The target is the Suppressor of forked domain-containing protein, a eukaryotic protein of which this chain may be a single domain.

Target sequence: MFEGMLREYPKRTDLWSIYIDQEIRLGDEDVIRALFERAISLSLPPKKMKFLFKKYLEYEKSVGDEERIESVKRKAMEYVESTLT

The starting design is a 93-residue minibinder.

Starting binder sequence: PSEEEERERERRRRAEELFEEVLERYRRSEGDGIYGEKKVREILELIKEFSDDEAEDIAIVAEERRGSEEGRLIALLALLILFLDIIFPELLQ

Co-folded model of the target and the binder:
């Protein structure tokens, strides 16, 4: 259902947000993190990316540890640096 | 135009004004080359004084103009300020 929609419309962050919220409610951390990583790999425009990174950071603050929190911050910095290329 | 459209047009106009201010400051700053430390520091301090909404708007305008090295630098710096609360929240003290 979401997978089909996201294959057709991968840049719709509202769909990503709903899908991620659904998976968070289900509580499988590996699935949730895989979904975040897929979403941020798309290198969407800055405003959409900030939304995704902030959501990911809030998730790791709630369930992760300091290493996972730092990993999200590092990935956000990598996105920012990529604008030079 | 609707009230929402008028606010968005004003927000965009303000963003373009802020972008031009940053660019003018960059062009007047002393420093070696595009990425001189003094130039970069001065621009960061200027953008840091803007609100998060203003920094986001500058990043959007700069991205549209990223075909120049100056535009790319301003976009990078604006993006860094935009993401500062995620990347380095401790620096917002």
């Amino acid at each position: 259902m979401f997978e089909g929609m996201l294959r057709e419309y991968p840049k719709r962050t509202d769909l990503w947000s709903i899908y991620i919220d659904q998976e968070i409610r289900l509580g499988d951390e590996d699935v949730i993190r895989a979904l975040f990583e897929r979403a941020i790999s798309l290198s969407l425009p800055p405003k959409k990316m900030k939304f995704l990174f902030k959501k990911y950071l809030e998730y790791e603050k709630s369930v992760g540890d300091e290493e996972r929190i730092e990993s999200v911050k590092r990935k956000a910095m990598e996105y920012v640096e990529s604008t030079l290329t | 135009p609707s009230e929402e459209e008028e606010r968005e047009r004003e927000r965009r106009r303000r963003a373009e004004e802020l972008f031009e201010e940053v660019l003018e400051r960059y062009r007047r700053s002393e420093g070696d080359g595009i990425y001189g430390e003094k130039k970069v520091r001065e621009i960061l301090e200027l953008i840091k004084e803007f609100s998060d909404d203003e920094a986001e708007d500058i990043a959007i305008v700069a991205e549209e103009r990223r075909g120049s090295e100056e535009g790319r630098l301003i976009a990078l710096l604006a993006l860094l300020i935009l993401f500062l609360d995620i990347i380095f929240p401790e620096l917002l003290q």

The binder sits mainly through its helix 4. There, Leu79, Leu80, Phe83, Ile86 and Ile87 lie against a largely greasy target surface that includes Phe53, Met77 and Val80. Leu82 packs on the target's Pro46 and Lys50, and its backbone hydrogen-bonds to Lys50. Asp85 forms salt bridges with the target's Lys50 and Lys54, Leu76 reaches Leu84, and Glu56 on helix 3 rests on Lys47.

Every structure and every binding change here is computed by a model that judges how well each variant's interface holds together; none is measured. Each mutant is compared with the incumbent, the best design so far.

Mutant 1: Leu82→Trp

Leu82 sits on helix 4. What does a swap to Trp do?

Prediction: the swap is expected to hurt, and the incumbent stays. Leu82 packs on the target's Pro46 and Lys50, with a backbone hydrogen bond to Lys50. The model finds no trustworthy placement for the mutant, so its new contacts cannot be read. Trp's much larger side chain may be too big for this spot.

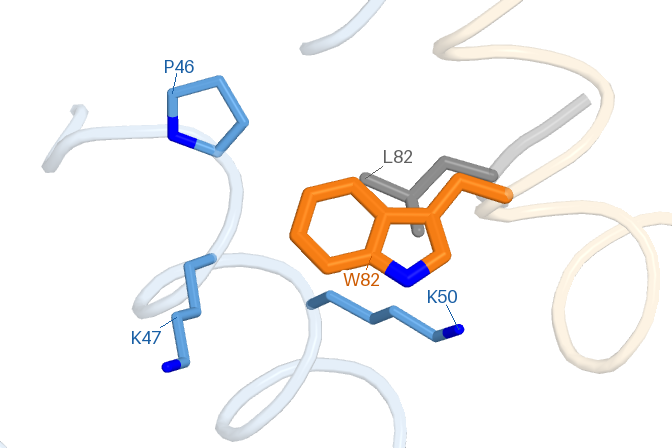
Close-up of Leu82→Trp, with the old side chain gray, the new one orange and the target's Pro46, Lys47 and Lys50 blue. Here and below, any dashes link polar atoms that lie close in one sampled model; the discussion ignores those that don't recur across predictions.

Mutant 2: Glu56→Tyr and Ile87→Tyr

One swap is on helix 3, the other on helix 4. How does the pair fare?

Prediction: the pair is disfavored by the calculation, so the incumbent is kept. Glu56 packs on the target's Lys47, and Ile87 on Ala76 and Met77. The mutant's pose is too uncertain to show what replaces them. Tyr at 87 brings bulk and a polar hydroxyl to a greasy contact, a plausible cost, but the two swaps cannot be separated.

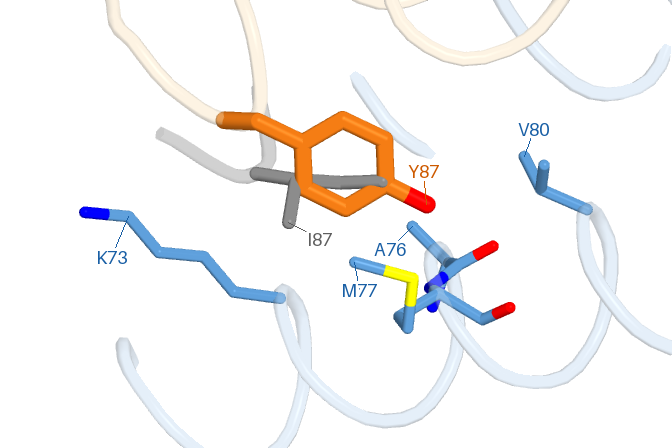
Close-up of Ile87→Tyr, with the target's Lys73, Ala76, Met77 and Val80.

Mutant 3: Phe83→Glu

Phe83 is on helix 4. Can a charged residue stand in for it?

Prediction: the predicted effect is strongly negative, and the incumbent remains. Phe83 packs on the target's Met49, Lys50, Phe53, Tyr79 and Val80. No reliable pose emerges with Glu. The likely reason is that a charged side chain is a poor substitute for an aromatic ring among mostly greasy neighbors.

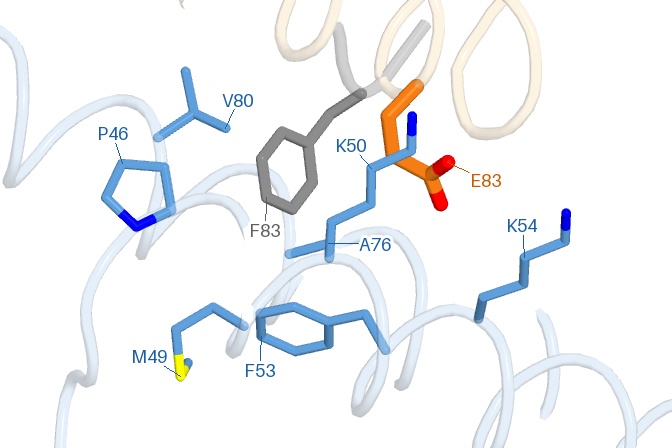
Close-up of Phe83→Glu, with the target's Pro46, Met49, Lys50, Phe53, Lys54, Ala76 and Val80.

Mutant 4: Leu76→Tyr, Phe83→Tyr and Ile86→Ala

All three swaps are on helix 4. What is their joint effect?

Prediction: together they are predicted to impair binding, and the incumbent holds its place. Leu76 packs on the target's Leu84; Phe83 covers the patch around Phe53 and Val80; Ile86 packs on Lys50, Phe53 and Lys54. The mutant's arrangement is unresolved. Ala86 offers less surface and Tyr83 adds a hydroxyl, and either could contribute, but nothing here assigns the blame.

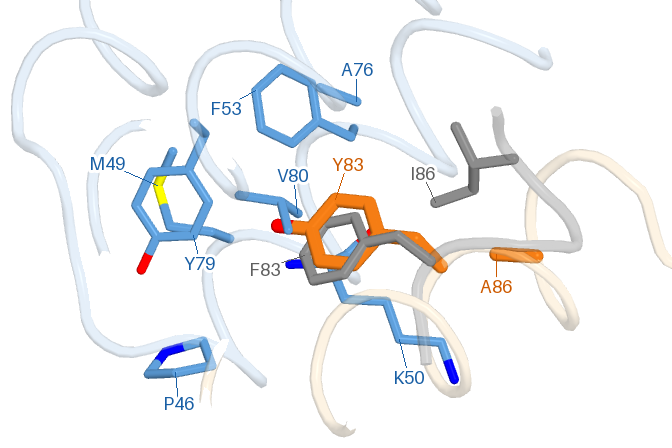
Close-up of Phe83→Tyr and Ile86→Ala, with the target's Pro46, Met49, Lys50, Phe53, Ala76, Tyr79 and Val80.

Mutant 5: Glu63→Asp and Leu82→Ala

Glu63 is on helix 3, Leu82 on helix 4. Does trimming both matter?

Prediction: the mutant is predicted to be harmful, so the incumbent carries on. Glu63 has no steady contact with the target, whereas Leu82 packs on Pro46 and Lys50. Without a dependable pose, the new contacts stay unknown. Ala's smaller side chain probably gives up packing at 82, though the swaps are tested only together.

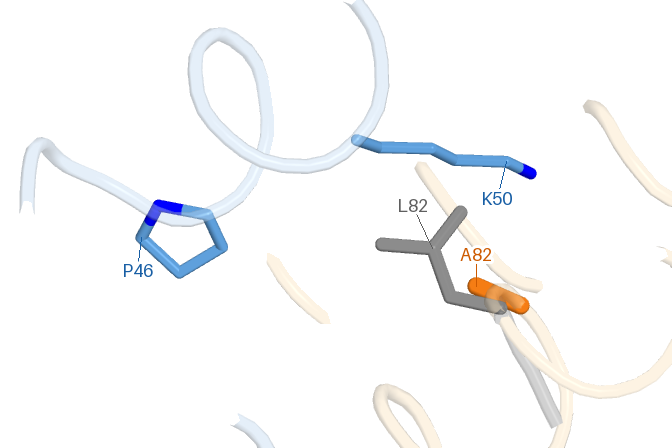
Close-up of Leu82→Ala, with the target's Pro46 and Lys50.

Mutant 6: Leu79→Ala and Pro89→Ala

Leu79 is on helix 4, and Pro89 lies in the loop after it. What happens when both become Ala?

Prediction: a large loss is expected, and the incumbent is unchanged. Leu79 packs on the target's Pro46, Val80 and Thr83, while Pro89 only grazes Lys73. The mutant's pose cannot be trusted. Lost greasy surface at 79 is the more likely cost, although the pair does not prove it.

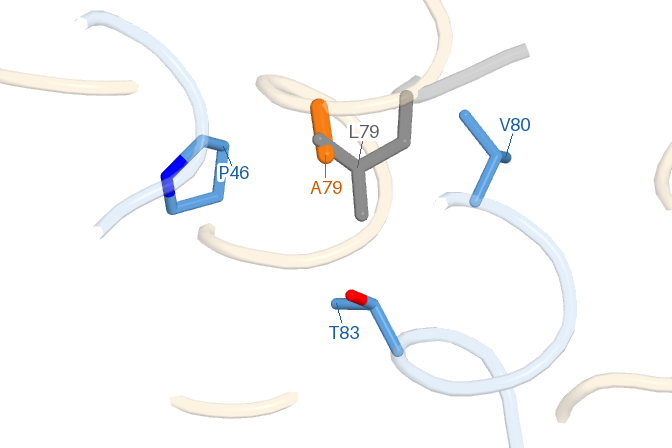
Close-up of Leu79→Ala, with the target's Pro46, Val80 and Thr83.

Mutant 7: Pro1→Ser

Pro1 starts the chain, in a loop. Does a swap to Ser register?

Prediction: the swap is expected to help, and this mutant becomes the incumbent. Neither Pro1 nor Ser1 has a steady contact with the target, so the contacts do not explain the gain.

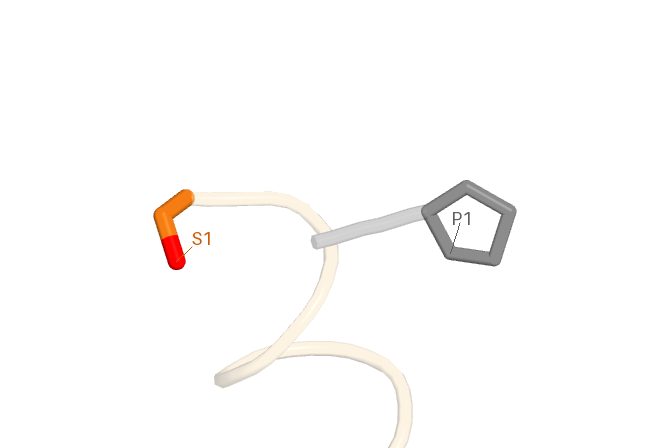
Close-up of Pro1→Ser, the old binder laid onto the new pose, with no target residue close enough to be drawn.

Mutant 8: Leu76→Asp and Phe83→His

Both swaps make helix 4 more polar. How does the design respond?

Prediction: the pair is strongly disfavored by the calculation, and the incumbent stays. Leu76 packs on the target's Leu84, and Phe83 on Pro46, Met49, Lys50, Tyr79 and Val80. The model cannot place the mutant with confidence. Polar side chains probably suit these greasy contacts badly, but the share of each swap is unknown.

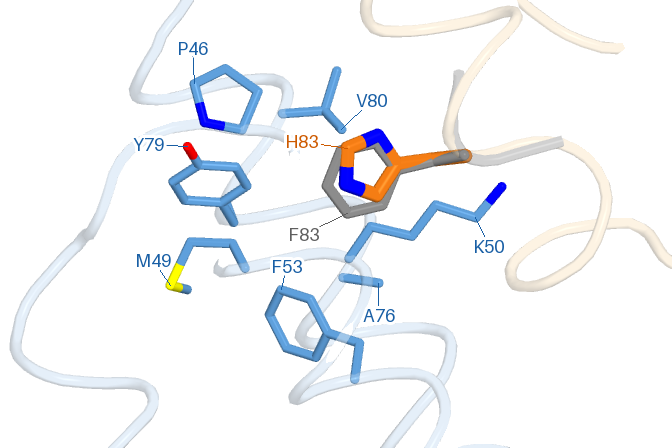
Close-up of Phe83→His, with the target's Pro46, Met49, Lys50, Phe53, Ala76, Tyr79 and Val80.

Mutant 9: Glu63→Arg

In the incumbent, Glu63 on helix 3 lies at the interface's edge. What does reversing its charge do?

Prediction: this swap is predicted to improve binding, and the mutant becomes the incumbent. Glu63 packs on the target's Thr83. Arg63 keeps that packing, and its side chain adds a hydrogen bond to Thr83's backbone, which may account for the gain.

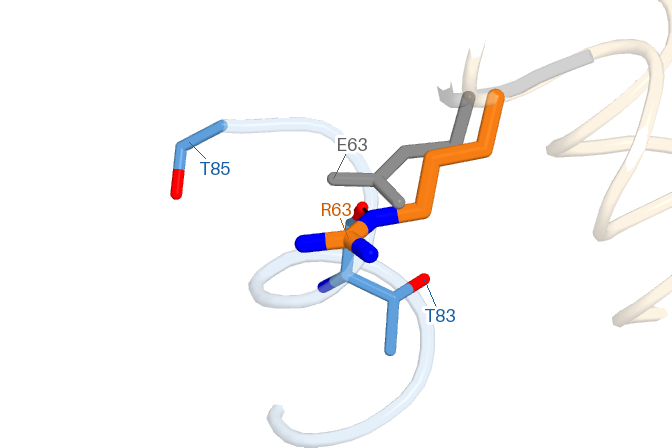
Close-up of Glu63→Arg, with the target's Thr83 and Thr85.

Mutant 10: Leu44→Ala and Ile87→Leu

Leu44 is on helix 2, Ile87 on helix 4. Is the pair worth having?

Prediction: the predicted effect is positive, and the pair is carried forward in a new incumbent. Position 44 has no steady target contact before or after. Leu87 packs on the target's Ala76 and Met77 just as Ile87 does, so greasy character is kept. The contacts do not show where the gain comes from.

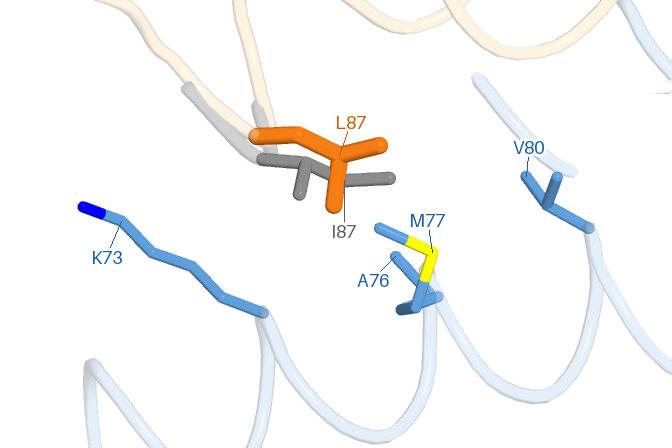
Close-up of Ile87→Leu, with the target's Lys73, Ala76, Met77 and Val80.

Mutant 11: Glu21→Val and Ile47→Ser

These swaps are on helices 1 and 2, away from the target. Can they matter?

Prediction: the pair is favored by the calculation, and the mutant takes over as incumbent. Neither position touches the target steadily before or after. Elsewhere, the binder's Tyr35 gains a hydrogen bond to the target's Glu81, and Leu76 now packs on Val80 and Glu81. These contacts may contribute, but how the swaps bring them about is unclear.

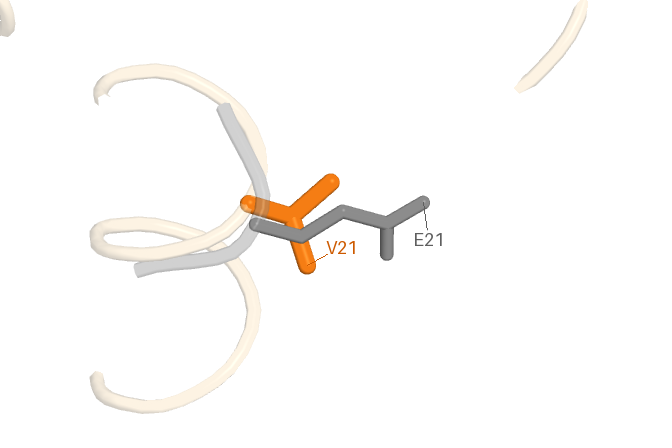
Close-up of Glu21→Val, the old binder laid onto the new pose, with no target residue close enough to be drawn.

Mutant 12: Ala75→Ser, Leu79→Asn and Phe83→Val

All three swaps are on helix 4. What do they do together?

Prediction: the mutant is predicted to be very harmful, and the incumbent stands. Ala75 packs on the target's Thr83; Leu79 on Pro46, Val80 and Thr83; Phe83 on a broad patch including Phe53 and Tyr79. The new pose is not reliable enough to interpret. Asn79 is polar and Val83 is smaller and not aromatic, so both are suspects, with neither isolated.

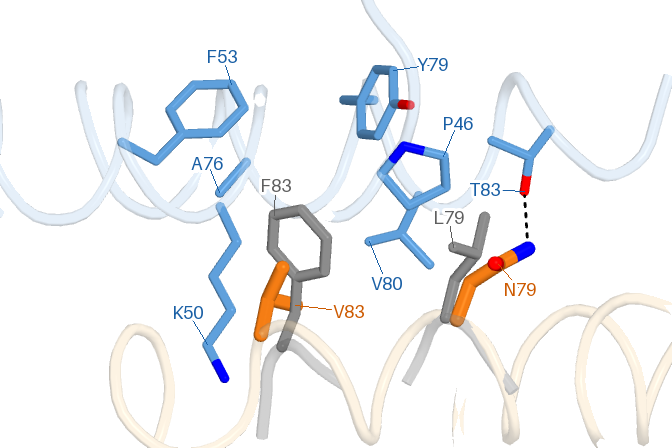
Close-up of Phe83→Val and Leu79→Asn, with the target's Pro46, Lys50, Phe53, Ala76, Tyr79, Val80 and Thr83.

Mutant 13: Leu87→Trp

Position 87 is tested again. Does a large aromatic side chain suit it?

Prediction: the swap is expected to hurt badly, and the incumbent keeps Leu87. Leu87 packs on the target's Ala76 and Met77. Trp87 keeps both, adds Lys73 and Val80, and its side chain hydrogen-bonds to Lys73's backbone. Yet Asp52 loses Lys47, Ala75 loses Thr83 and Leu76 loses Val80. Trp's bulk may disturb the neighboring fit; more contacts do not guarantee a better prediction.

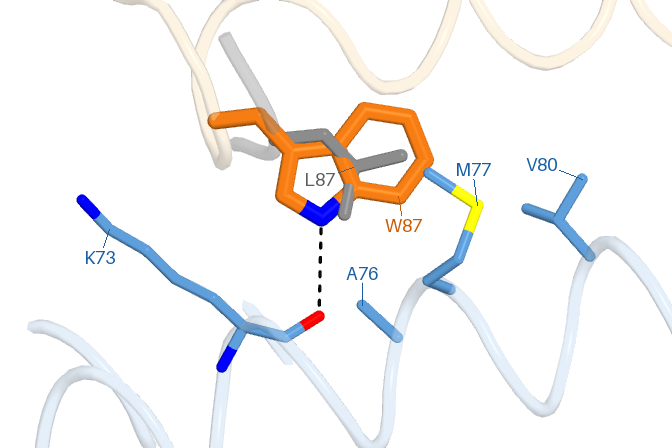
Close-up of Leu87→Trp, with the target's Lys73, Ala76, Met77 and Val80.

Mutant 14: Arg13→Glu, Leu84→Phe and Glu90→Asp

These swaps fall on helix 1, helix 4 and the final loop. What is their combined effect?

Prediction: the trio is predicted to be helpful, and it forms the new incumbent. None of the three positions has a steady target contact before or after, and Ala75 even loses its packing on Thr83. The contacts leave the gain unexplained.

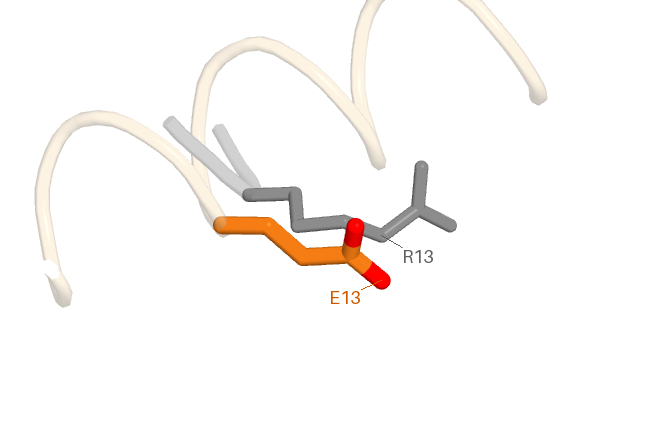
Close-up of Arg13→Glu, with no target residue close enough to be drawn.

Mutant 15: Leu79→Phe and Asp85→Glu

Both swaps, on helix 4, enlarge a side chain while keeping its general character. How does the design take it?

Prediction: the pair is predicted to impair binding, and the incumbent stays. Phe79 keeps Leu79's packing on the target's Pro46, Val80 and Thr83 and adds Tyr79. Glu85 keeps the salt bridges to Lys50 and Lys54 and also packs on Lys50. The listed contacts do not explain the loss; extra size at 79 may strain the fit.

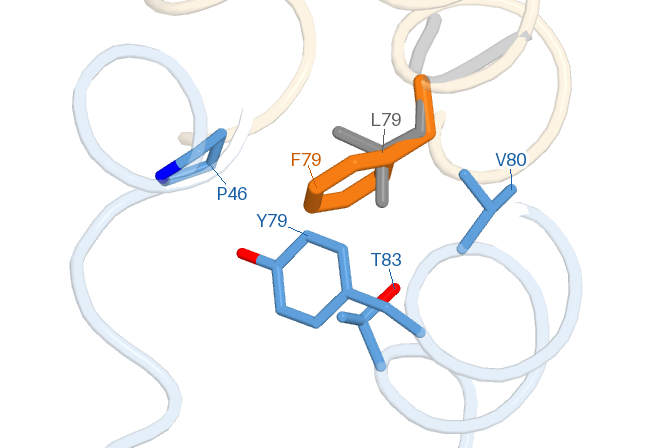
Close-up of Leu79→Phe, with the target's Pro46, Tyr79, Val80 and Thr83.

Mutant 16: Glu56→Phe and Phe88→Ile

One swap adds an aromatic ring on helix 3; the other removes one from the final loop. What is the balance?

Prediction: the predicted effect is strongly negative, so the incumbent is retained. Phe56 still packs on the target's Pro46 and Lys47 but loses Glu56's side-chain hydrogen bond to Lys47's backbone. Ile88 loses Phe88's packing on Met77. Nearby contacts from Asp52 and Leu76 also disappear, and Asp90 comes close to the target's like-charged Glu70. The lost contacts may matter, but the pair leaves their shares open.

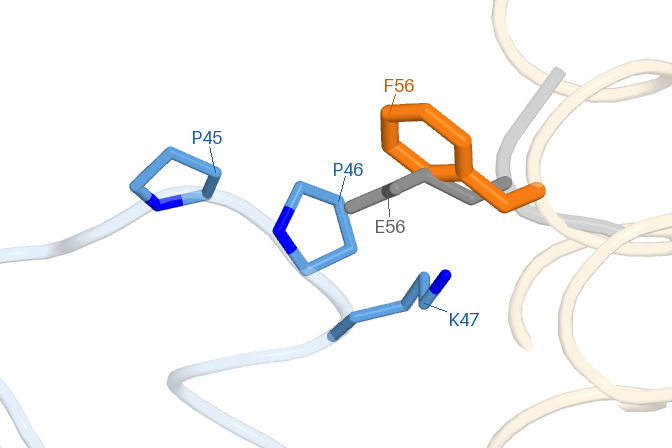
Close-up of Glu56→Phe, with the target's Pro45, Pro46 and Lys47.

Mutant 17: Asp53→Glu and Leu76→Ile

These are conservative swaps on helices 3 and 4. Do they shift the balance?

Prediction: the pair is predicted to be harmless, with no clear change, and is not carried forward. Asp53 packs on and forms a salt bridge with the target's Lys47; Glu53 only skims it. Ile76 keeps Leu76's packing on Leu84 but loses Glu81. Similar size and greasiness at 76 may help it pass.

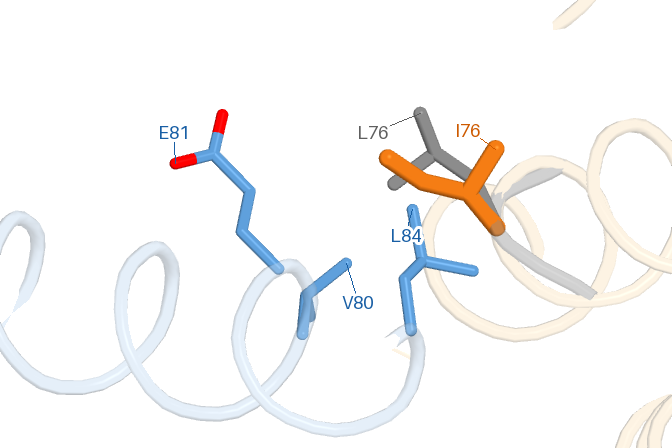
Close-up of Leu76→Ile, with the target's Val80, Glu81 and Leu84.

Mutant 18: Glu56→Val and Asp85→Ile

Both swaps replace an acid with a greasy residue. What does removing the charges do?

Prediction: almost nothing; the calculation rates the mutant about level, and the incumbent stays. Val56 loses the hydrogen bond to Lys47's backbone and most of the packing there. Ile85 loses the salt bridges to Lys50 and Lys54. Pro89 gains packing on Lys73, which may offset part of this, but the contacts do not settle the matter.

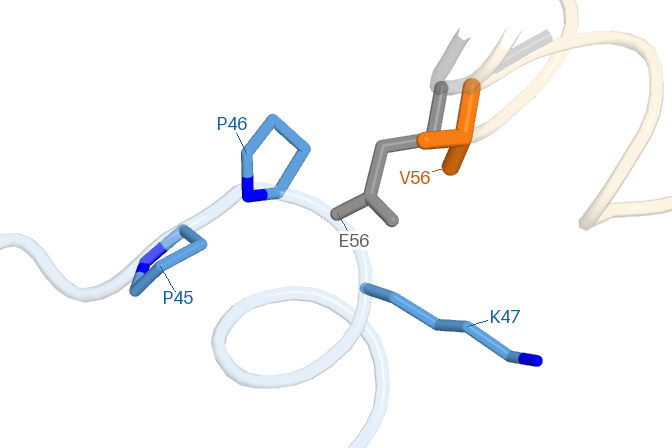
Close-up of Glu56→Val, with the target's Pro45, Pro46 and Lys47.

Mutant 19: Arg63→Gln and Asp85→Glu

One swap removes a positive charge on helix 3; the other keeps a negative one on helix 4. Does either show?

Prediction: the pair is expected to be neutral, and the incumbent is kept. Arg63 now makes only light contact with the target's Thr83, and so does Gln63. Glu85 keeps the salt bridges to Lys50 and Lys54, consistent with its retained charge.

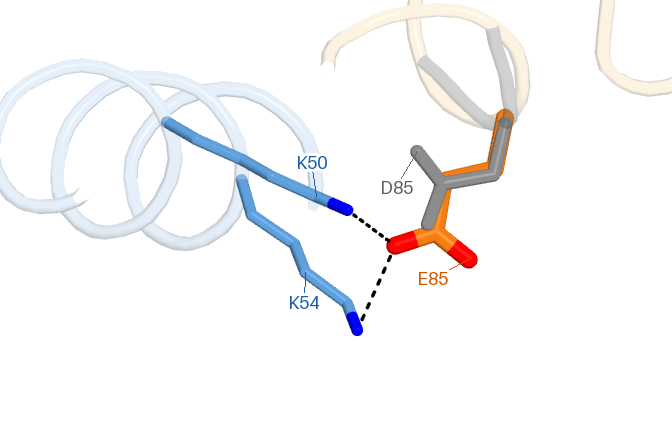
Close-up of Asp85→Glu, with the target's Lys50 and Lys54.

The final design

The overall best is the mutant formed by Arg13→Glu, Leu84→Phe and Glu90→Asp, which also carries the earlier accepted swaps. It is predicted to be far better than the starting design, with a confidently modelled interface.

Final binder sequence: SSEEEERERERRERAEELFEVVLERYRRSEGDGIYGEKKVREIAELSKEFSDDEAEDIAIVARERRGSEEGRLIALLALLILFFDILFPDLLQ

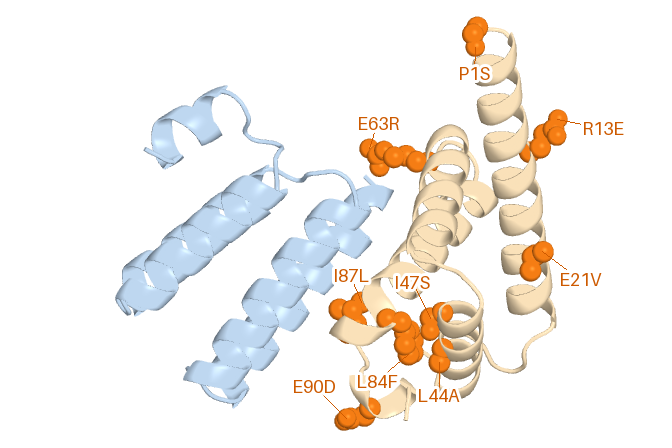
The whole final complex, with the target pale blue, the binder pale orange and the side chains that differ from the start shown as orange spheres.

What this target wants from a binder

The predictions favor a greasy helix 4 laid against the target's Met49, Phe53, Ala76, Met77, Tyr79 and Val80. Position 83 is the clearest case: Phe is favored, and Glu alone is strongly disfavored. Tyr, His and Val also appear only in losing mutants, though always with other swaps.

Position 82 favors Leu beside Pro46 and Lys50. Trp alone is predicted to hurt, and Ala loses in a pair. Position 79 also favors Leu, since Ala, Asn and Phe all sit in losing combinations. At 87, Leu is accepted and Trp is strongly disfavored, so a medium-sized greasy side chain looks safest. At 76, Leu or Ile seems suitable, while Tyr and Asp appear only in losing groups.

Acids at 52, 53 and 85 match the target's Lys47, Lys50 and Lys54. Yet the swaps at 53 and 85 suggest that no single salt bridge there is decisive. Arg63 helps when introduced, but its later swap to Gln, made alongside another, is neutral.

What to avoid, on these predictions, is charge at 83 and Trp at 82 or 87. Some gains come from positions that never touch the target, and the contacts do not say why.